The target was the lipoprotein LpqH from Mycobacteriaceae.

Target sequence: MRFRPSALAVAAAAVVSGCGLTGSTPTEPSAQSGEVTVDGTTVETQSVECTRQEWTLLIDASAKPGRAEVFLELGGAQPIVRTVNIQNINDLNGVAGGDNGKAEATNDGSIYTISGTVVGSDPGNPGQSRTMPFEIKAPC

Starting nanobody, numbered sequentially along the chain: EVQLVESGGGLVQAGESLRLSCAASGSSVSSAFMGWYRQPPGKQREGVAAIFSDDSTPYAESVKGRFAISKANAKNTVYLQMNSLRPEDTAVYYCKVTRPLEQYWGQGTQVTVSS

Co-folded model of the target and the binder:
């Protein structure tokens, strides 16, 4: 007959859990971080900015040092890569565009994955071009 | 080499219709992203309508419900039907083809809508 106190204690604990969780919405997990892999070396990006205008998307991923920039056209079953520009990621530069490189993109609803090959030069050997595999994972 | 030739522009009165055509050579319209862009006098080029390889057709907000993009694969041609034209639709209209890592522009066709 005296076991009603157990229901009161459980109710108080449940209320505390609800209140604490409602205040945590400002934090967006992984929304501003991503990854850039060039020639087998992966760098985490410090920020990813995504700018959409109609059916185009500019992705600007900064690693400090270095950045990756991707232009996409959206709306189809898969995004269409217009250009890729990788600047100073692990001292490497590379572009995909025109006849240079290959690139494809997918989107799982929250992360764009752009992958293929870029063409660049080694800063220590400026007359020599290299074709390098790359992958960019960009939360948008 | 990919070539795009726009036609069908001209001078019309507000509320009238025009149909623009973009004839493509060197690239099939059935397997490419095709788009219409316009450059109003003294302004930057802006998107108008696109048709993707999965046949989705996004539009700029300013033209939704008035403009319609379509393609005829047998003629290798993309069209822009422009209804209920307004003076602010006055621009040079450009056709564009995009494939992965490649994009090509036409020379443009003038559309002038008088009030």
């Amino acid at each position: 007959m005296r076991f009603r106190p157990s229901a009161l204690a459980v109710a108080a604990a449940a209320v505390v859990s609800g209140c604490g969780l409602t205040g945590s919405t400002p934090t967006e997990p992984s929304a501003q971080s991503g990854e850039v892999t060039v020639d087998g070396t992966t760098v985490e990006t410090q920020s990813v900015e995504c700018t959409r205008q109609e059916w185009t998307l500019l992705i600007d991923a900064s690693a400090k040092p270095g950045r990756a920039e991707v232009f996409l056209e959206l709306g189809g079953a898969q995004p269409i890569v217009r250009t890729v520009n990788i600047q100073n990621i692990n001292d490497l530069n590379g572009v995909a565009g025109g006849d240079n490189g290959k690139a494809e993109a997918t989107n799982d609803g929250s992360i764009y994955t752009i992958s293929g090959t870029v063409v660049g030069s080694d800063p220590g050997n400026p007359g020599q071009s290299r074709t390098m595999p790359f992958e960019i994972k960009a939360p948008c | 080499e990919v070539q795009l030739v726009e036609s069908g522009g001209g001078l019309v009165q507000a509320g009238e219709s025009l149909r623009l055509s973009c004839a493509a050579s060197g690239s099939s319209v059935s397997s490419a992203f095709m788009g219409w862009y316009r450059q109003p006098p003294g302004k930057q080029r802006e998107g108008v309508a696109a048709i993707f390889s999965d046949d989705s057709t996004p539009y700029a907000e300013s033209v939704k419900g008035r403009f319609a993009i379509s393609k005829a694969n047998a003629k290798n041609t993309v069209y822009l039907q422009m209804n209920s034209l307004r003076p602010e639709d006055t621009a040079v209209y450009y056709c564009k083809v995009t494939r992965p890592l490649e994009q090509y522009w036409g020379q443009g066709t003038q559309v002038t809508v008088s009030s």

All structures and effects on binding described here were computed, and none was measured.

The first mutant, F52W/S56N, changed CDR2 of the starting nanobody, which served as the baseline. Phe52 had rested against the target's Trp55 and the stretch from Glu73 to Gly76, while Ser56 hydrogen-bonded to the backbone of the target's Gly75. Predicted affinity decreased sharply, and no reliable complex emerged. A larger ring may have crowded the target's backbone, but the effects of the two changes could not be separated.

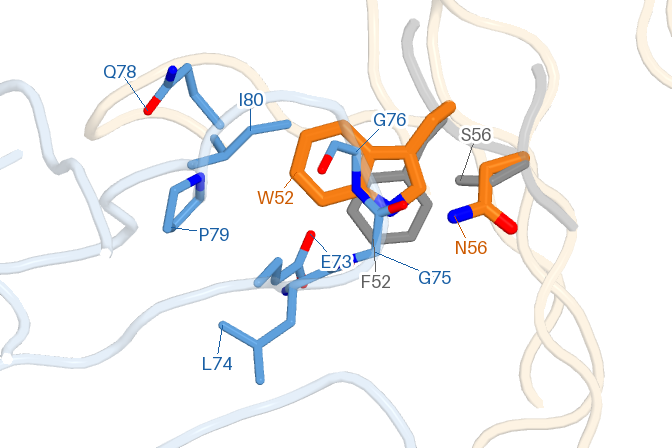
F52W/S56N laid onto the baseline pose near the target's Glu73 to Gly76, with old side chains gray, new ones orange and target residues blue. Here and below, any dashes link polar atoms that lie close in one sampled model; a bond that most other predictions lack is treated as absent in the text.

F33M/L101I involved CDR1 and CDR3. Phe33 had touched the target's Trp55, Glu73 and Ile80. Leu101 had made backbone-to-backbone hydrogen bonds with the target's Val81 and Gly98 and lay against Val81, Ala96, Gly97, Lys102 and Ala103. The pair was predicted to weaken binding greatly, leaving the nanobody's position uncertain. Both replacements were hydrophobic, so shape may have mattered: methionine lacks a flat ring, and isoleucine branches closer to the backbone than leucine.

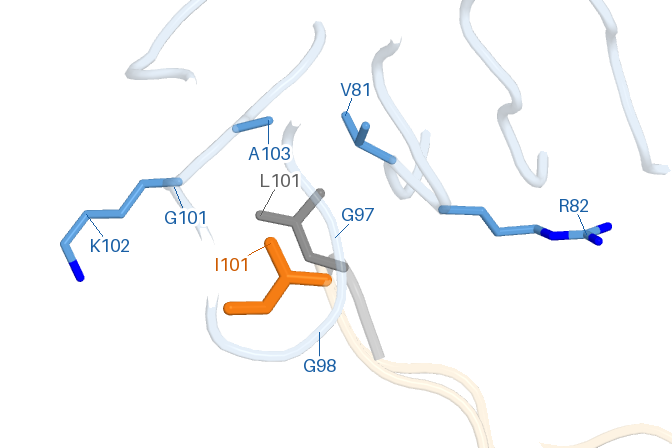
L101I laid onto the baseline pose beside the target's Val81, Gly97, Gly98 and Lys102.

D54T replaced a CDR2 aspartate that lay against the target's Gly76 and Ala77 and hydrogen-bonded to the Ala77 backbone. Predicted affinity fell steeply, with no dependable binding mode. Threonine removed a charge and added a branch near the backbone, either of which could have disturbed the CDR2 turn.

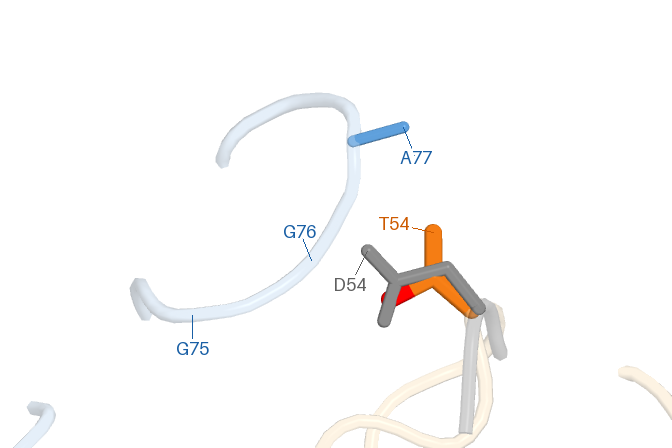
D54T laid onto the baseline pose beside the target's Gly75, Gly76 and Ala77.

L101S put a small polar residue in place of the leucine lodged between the target's Val81 and its Ala96 to Ala103 segment. This was predicted to weaken binding severely, and the complex could not be modelled with confidence. Serine can form the same backbone hydrogen bonds as leucine, so the loss suggested that the side chain's hydrophobic fit was needed too.

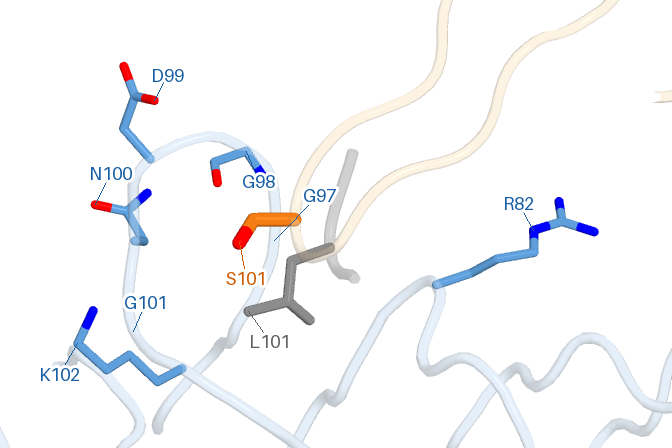
L101S laid onto the baseline pose near the target's Gly97 to Lys102.

In S56A/K96N, the nanobody gave up the serine hydroxyl near the target's Gly75 and a CDR3 lysine that formed a salt bridge with the target's Glu73, though it also lay near the like-charged Arg82. A large decrease in predicted affinity followed, without a credible pose. Loss of the salt bridge was a plausible cause, but the lysine change was not tested alone.

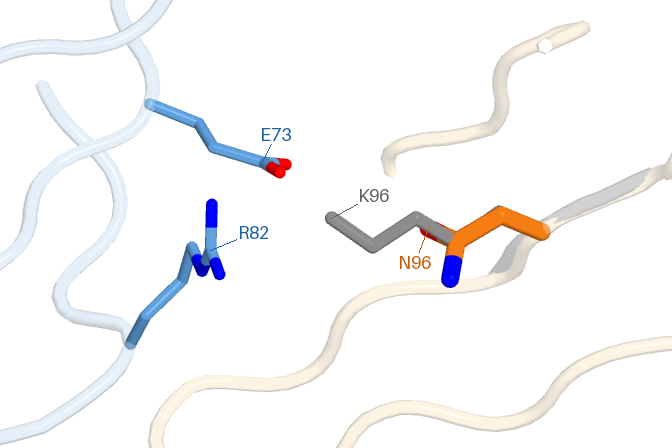
K96N laid onto the baseline pose beside the target's Glu73 and Arg82.

T98Y changed a CDR3 threonine that touched and hydrogen-bonded to the target's Glu73. The mutant was predicted to bind far more weakly and had no well-defined placement. Tyrosine also carries a hydroxyl, but at the far end of a large ring, which probably could not fit so close to the target's strands.

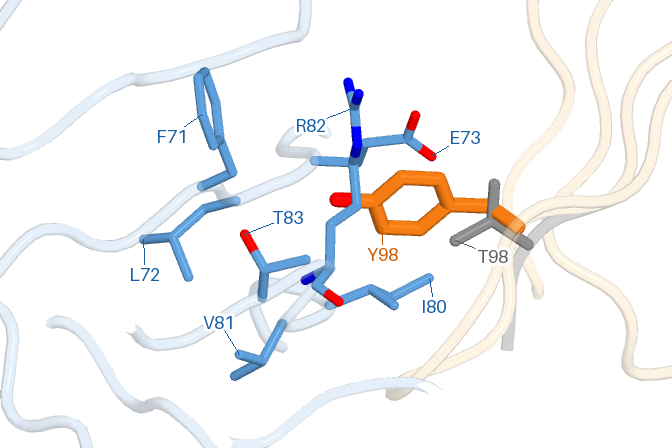
T98Y laid onto the baseline pose near the target's Glu73 and Ile80 to Thr83.

P100Y/E102D altered the residues flanking the nanobody's Leu101. Pro100 had only grazed the target's Ile80, Val81 and Ala103, and Glu102 sat near another negative charge, the target's Asp99. Predicted affinity dropped greatly, and no trustworthy structure of the complex resulted. Aspartate retained the unfavorable charge, while tyrosine added bulk and removed proline's restraint on the loop; either change may have contributed.

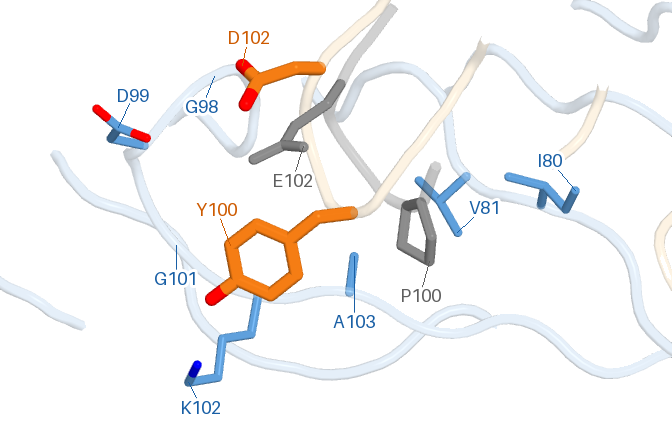
P100Y/E102D laid onto the baseline pose near the target's Ile80, Val81 and Asp99.

F52L/S56R exchanged the ring against the target's Trp55 and Glu73 to Gly76 for an aliphatic side chain, and the serine bonded to Gly75 for a long, charged one. Together these were predicted to weaken binding markedly, and the pose became unreliable. Leucine may have covered the surface less well, or arginine may have been hard to accommodate.

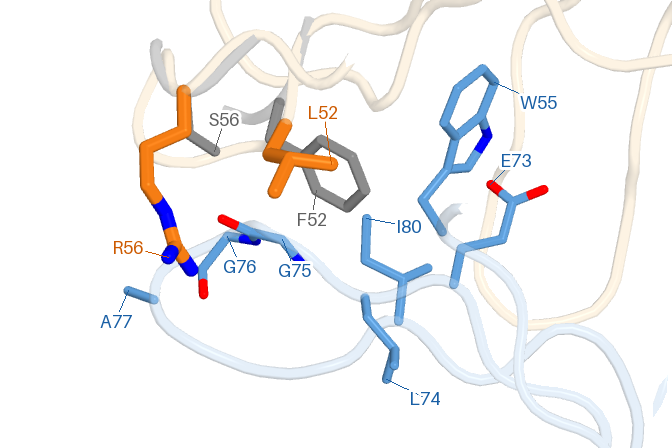
F52L/S56R laid onto the baseline pose beside the target's Trp55 and Glu73 to Ala77.

E102R reversed the charge of the CDR3 glutamate near the target's Asp99. Predicted affinity increased, and this mutant became the baseline. Arg102 formed a salt bridge with Asp99, lay against the target's Gly98 and hydrogen-bonded to its backbone. Turning repulsion into attraction was the likely source of the gain. Meanwhile, the nanobody's Phe52 lost contact with Glu73, and its Asp54 and Ser56 lost their hydrogen bonds to the target's backbone. Those bonds therefore seemed dispensable, and a missing hydrogen bond alone was unlikely to explain the earlier D54T result.

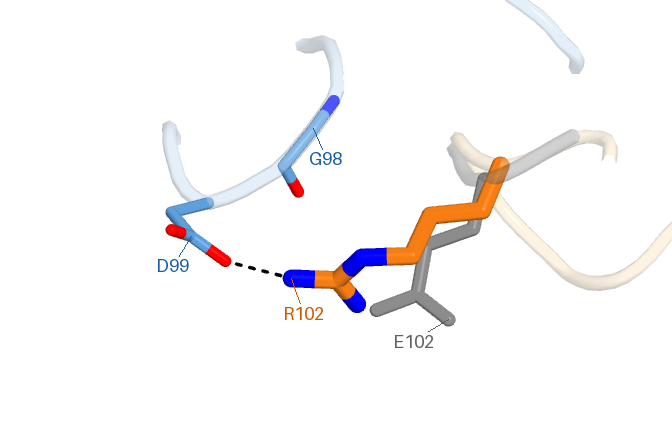
E102R beside the target's Gly98 and Asp99.

F52W was then made by itself on the new baseline, where Phe52 touched the target's Trp55, Leu74 and Gly75. Predicted affinity decreased drastically, with no convincing pose. Tryptophan was thus disruptive even without a change at the nanobody's position 56. The site probably suited the size of a phenyl ring, with little room for more.

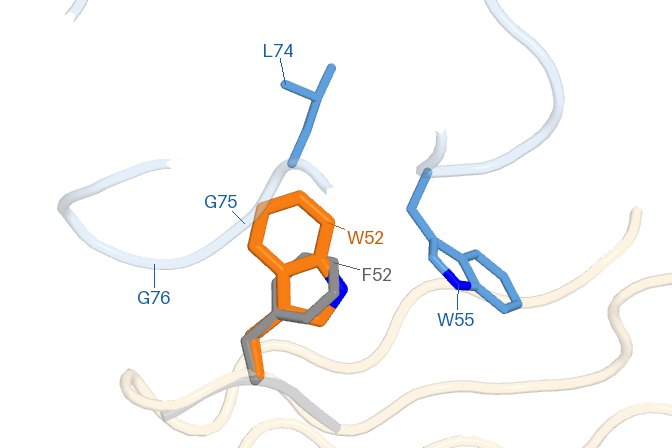
F52W laid onto the baseline pose beside the target's Trp55, Leu74, Gly75 and Gly76.

L101R introduced a positive charge where the leucine nestled among the target's Val81, Ala96, Gly97, Lys102 and Ala103. It was predicted to weaken binding greatly, and the nanobody could not be placed reliably. A long, charged side chain presumably fitted poorly among small nonpolar residues and beside a lysine. Together with the serine result, this pointed to a need for a medium-sized hydrophobic residue.

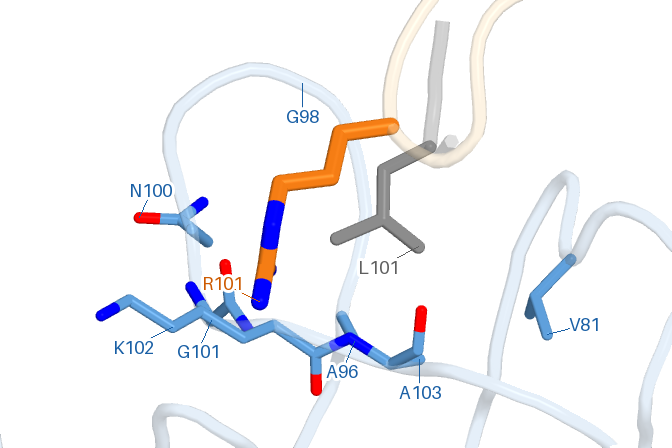
L101R laid onto the baseline pose near the target's Val81, Ala96, Lys102 and Ala103.

F33L replaced the CDR1 ring that contacted the target's Trp55, Glu73 and Ile80. The decrease in predicted affinity was large, and no binding mode stood out as credible. Hydrophobic character alone appeared insufficient here, perhaps because leucine could not reproduce the ring's contacts and offered no polar interaction in exchange.

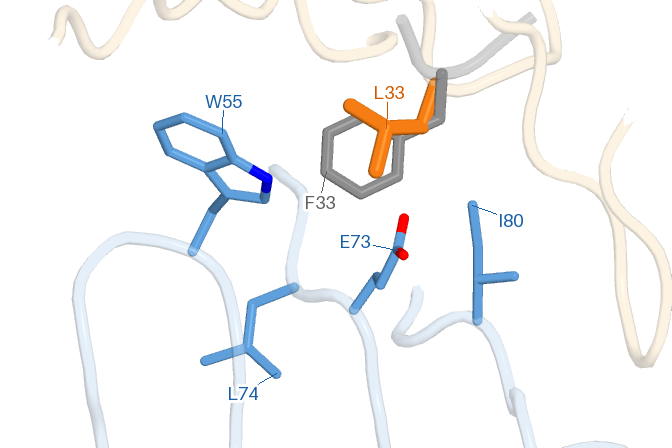
F33L beside the target's Trp55, Glu73, Leu74 and Ile80.

F33Q/T98S changed the same phenylalanine along with Thr98, which in this baseline hydrogen-bonded to the target's Glu73 and touched both Glu73 and Ile80. Predicted affinity was essentially unchanged, and the baseline was kept. Gln33 no longer reached Trp55, but it stayed against Ile80 and made a hydrogen bond to Glu73. Ser98 preserved the threonine's hydrogen bond without its packing. The new polar contact may have offset the missing ring, which would explain why glutamine was tolerated where leucine was not, although the serine could also have played a part.

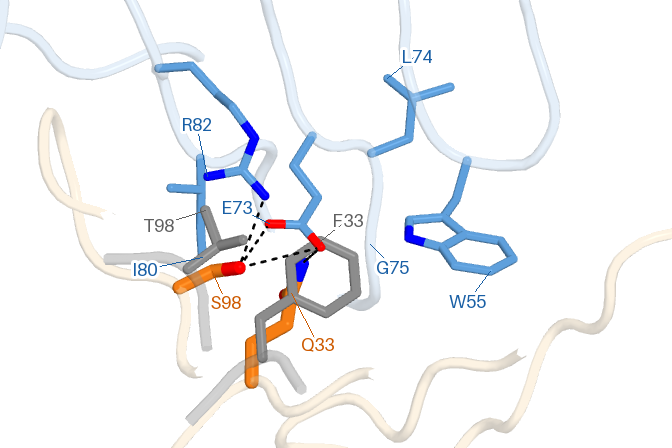
F33Q/T98S near the target's Trp55, Glu73 and Ile80.

S53D/R102K changed a CDR2 serine that just brushed the target's Gly76, together with the arginine that engaged the target's Gly98 and Asp99. The pair was predicted to strengthen binding, and both changes were carried into a new baseline. Asp53 hydrogen-bonded to the backbone of the target's Ala77. The nanobody's Lys102 kept the salt bridge with Asp99 and the contact with Gly98, though not the hydrogen bond. Its Phe33 also shifted from the target's Trp55 to Gly75 and Gly76. A better hold on the Gly75 to Ala77 loop may have produced the gain, but neither change was tested separately.

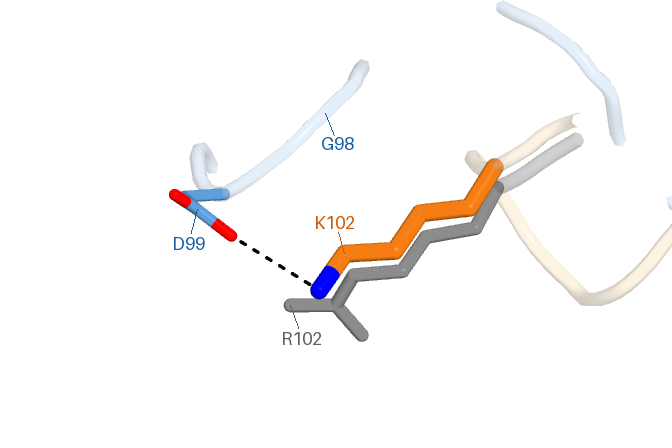
R102K beside the target's Gly98 and Asp99, with the old binder laid onto the new pose.

P100F replaced the CDR3 proline, which now rested on the target's Ile80. Predicted affinity fell by a wide margin. Phe100 made only a glancing contact with the target's Gly98. Elsewhere, the nanobody's Phe33 returned from Gly75 and Gly76 to Trp55, its Phe52 picked up Glu73 and Ile80, and its Asp53 lost the bond to Ala77. As the tyrosine mutant had hinted, a large ring seemed a poor substitute for a compact proline that may have set the shape of the loop.

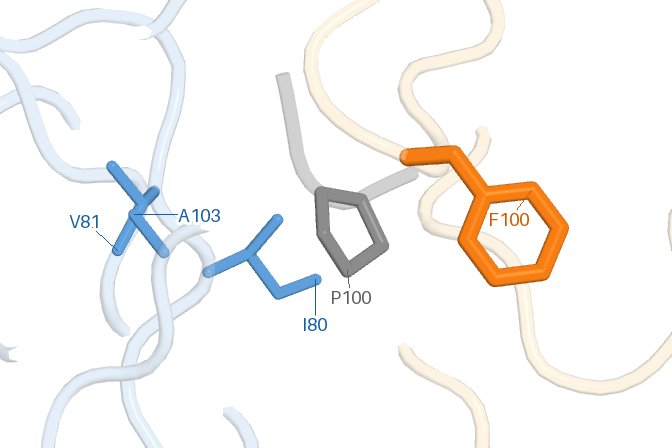
P100F near the target's Ile80, Val81 and Ala103.

R99N changed a CDR3 arginine that made only marginal contact with the target's Ile80 and Val81. It was predicted to weaken binding. Asn99 touched the same residues just as lightly, so the local contacts did not explain the decrease. The effect may have been indirect: the nanobody's Phe33 again moved from Gly75 and Gly76 to Trp55, and Asp54 took over from Asp53 in bonding to the target's Ala77.

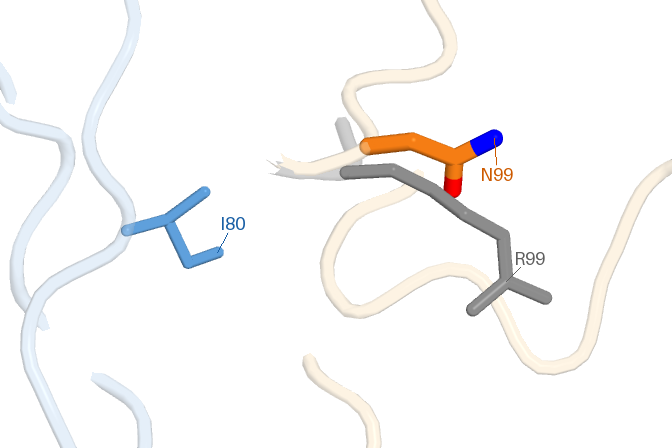
R99N beside the target's Ile80.

P58Y replaced a CDR2 proline that lay against the target's Trp55. Predicted affinity stayed about level, and the change was not retained. Tyr58 kept the Trp55 contact and also reached the target's Glu54. This position apparently had room for a ring, but the extra contact brought no clear benefit.

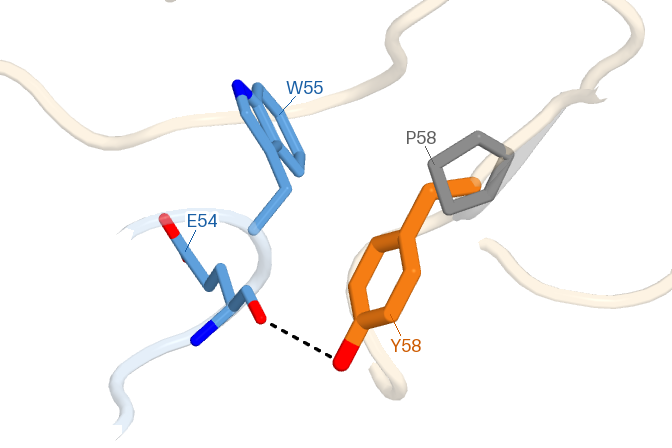
P58Y beside the target's Glu54 and Trp55.

The best design overall was the S53D/R102K mutant, which differed from the starting nanobody by S53D/E102K. Its predicted affinity was much higher than at the start, although the modelled interface carried only moderate confidence.

Final sequence: EVQLVESGGGLVQAGESLRLSCAASGSSVSSAFMGWYRQPPGKQREGVAAIFDDDSTPYAESVKGRFAISKANAKNTVYLQMNSLRPEDTAVYYCKVTRPLKQYWGQGTQVTVSS

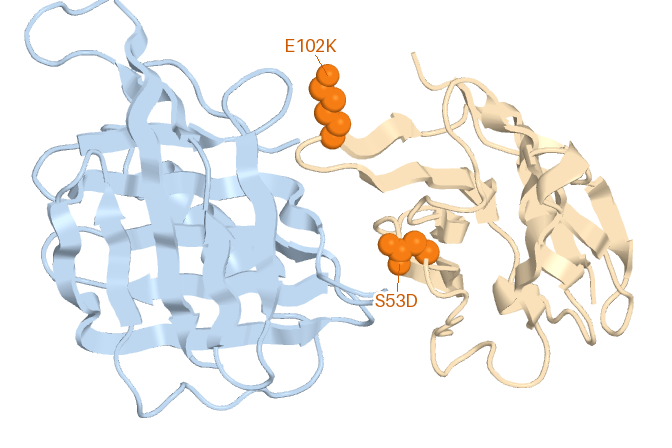
The whole final complex, with the target pale blue, the nanobody pale orange and the side chains of S53D/E102K as orange spheres.

For this target, the predictions favored a nanobody that combined closely fitted hydrophobic contacts with complementary charges. In CDR3, they favored leucine at 101, placed between the target's Val81 and its Ala96 to Ala103 segment, with proline before it and lysine or arginine after it to meet the target's Asp99. The target's Glu73 was served by Lys96 and a small hydroxyl-bearing residue at 98, while Gln103 hydrogen-bonded to the target's Arg82. Arginine was preferred to asparagine at the nanobody's position 99 despite making little direct contact.

On the other side of the interface, the target's Trp55 was held by the nanobody's Tyr37, Ala50, Phe52 and Pro58, with tyrosine also tolerated at 58. The predictions favored keeping phenylalanine at 52 and 33, although glutamine could stand in at 33 when paired with Ser98. The best design also placed aspartates at 53 and 54 against the target's Gly76 and Ala77. The predictions argued against a negative charge at 102, a polar or charged residue at 101, large rings at 98 or 100, and even the modest-looking changes F33L, F52W and D54T.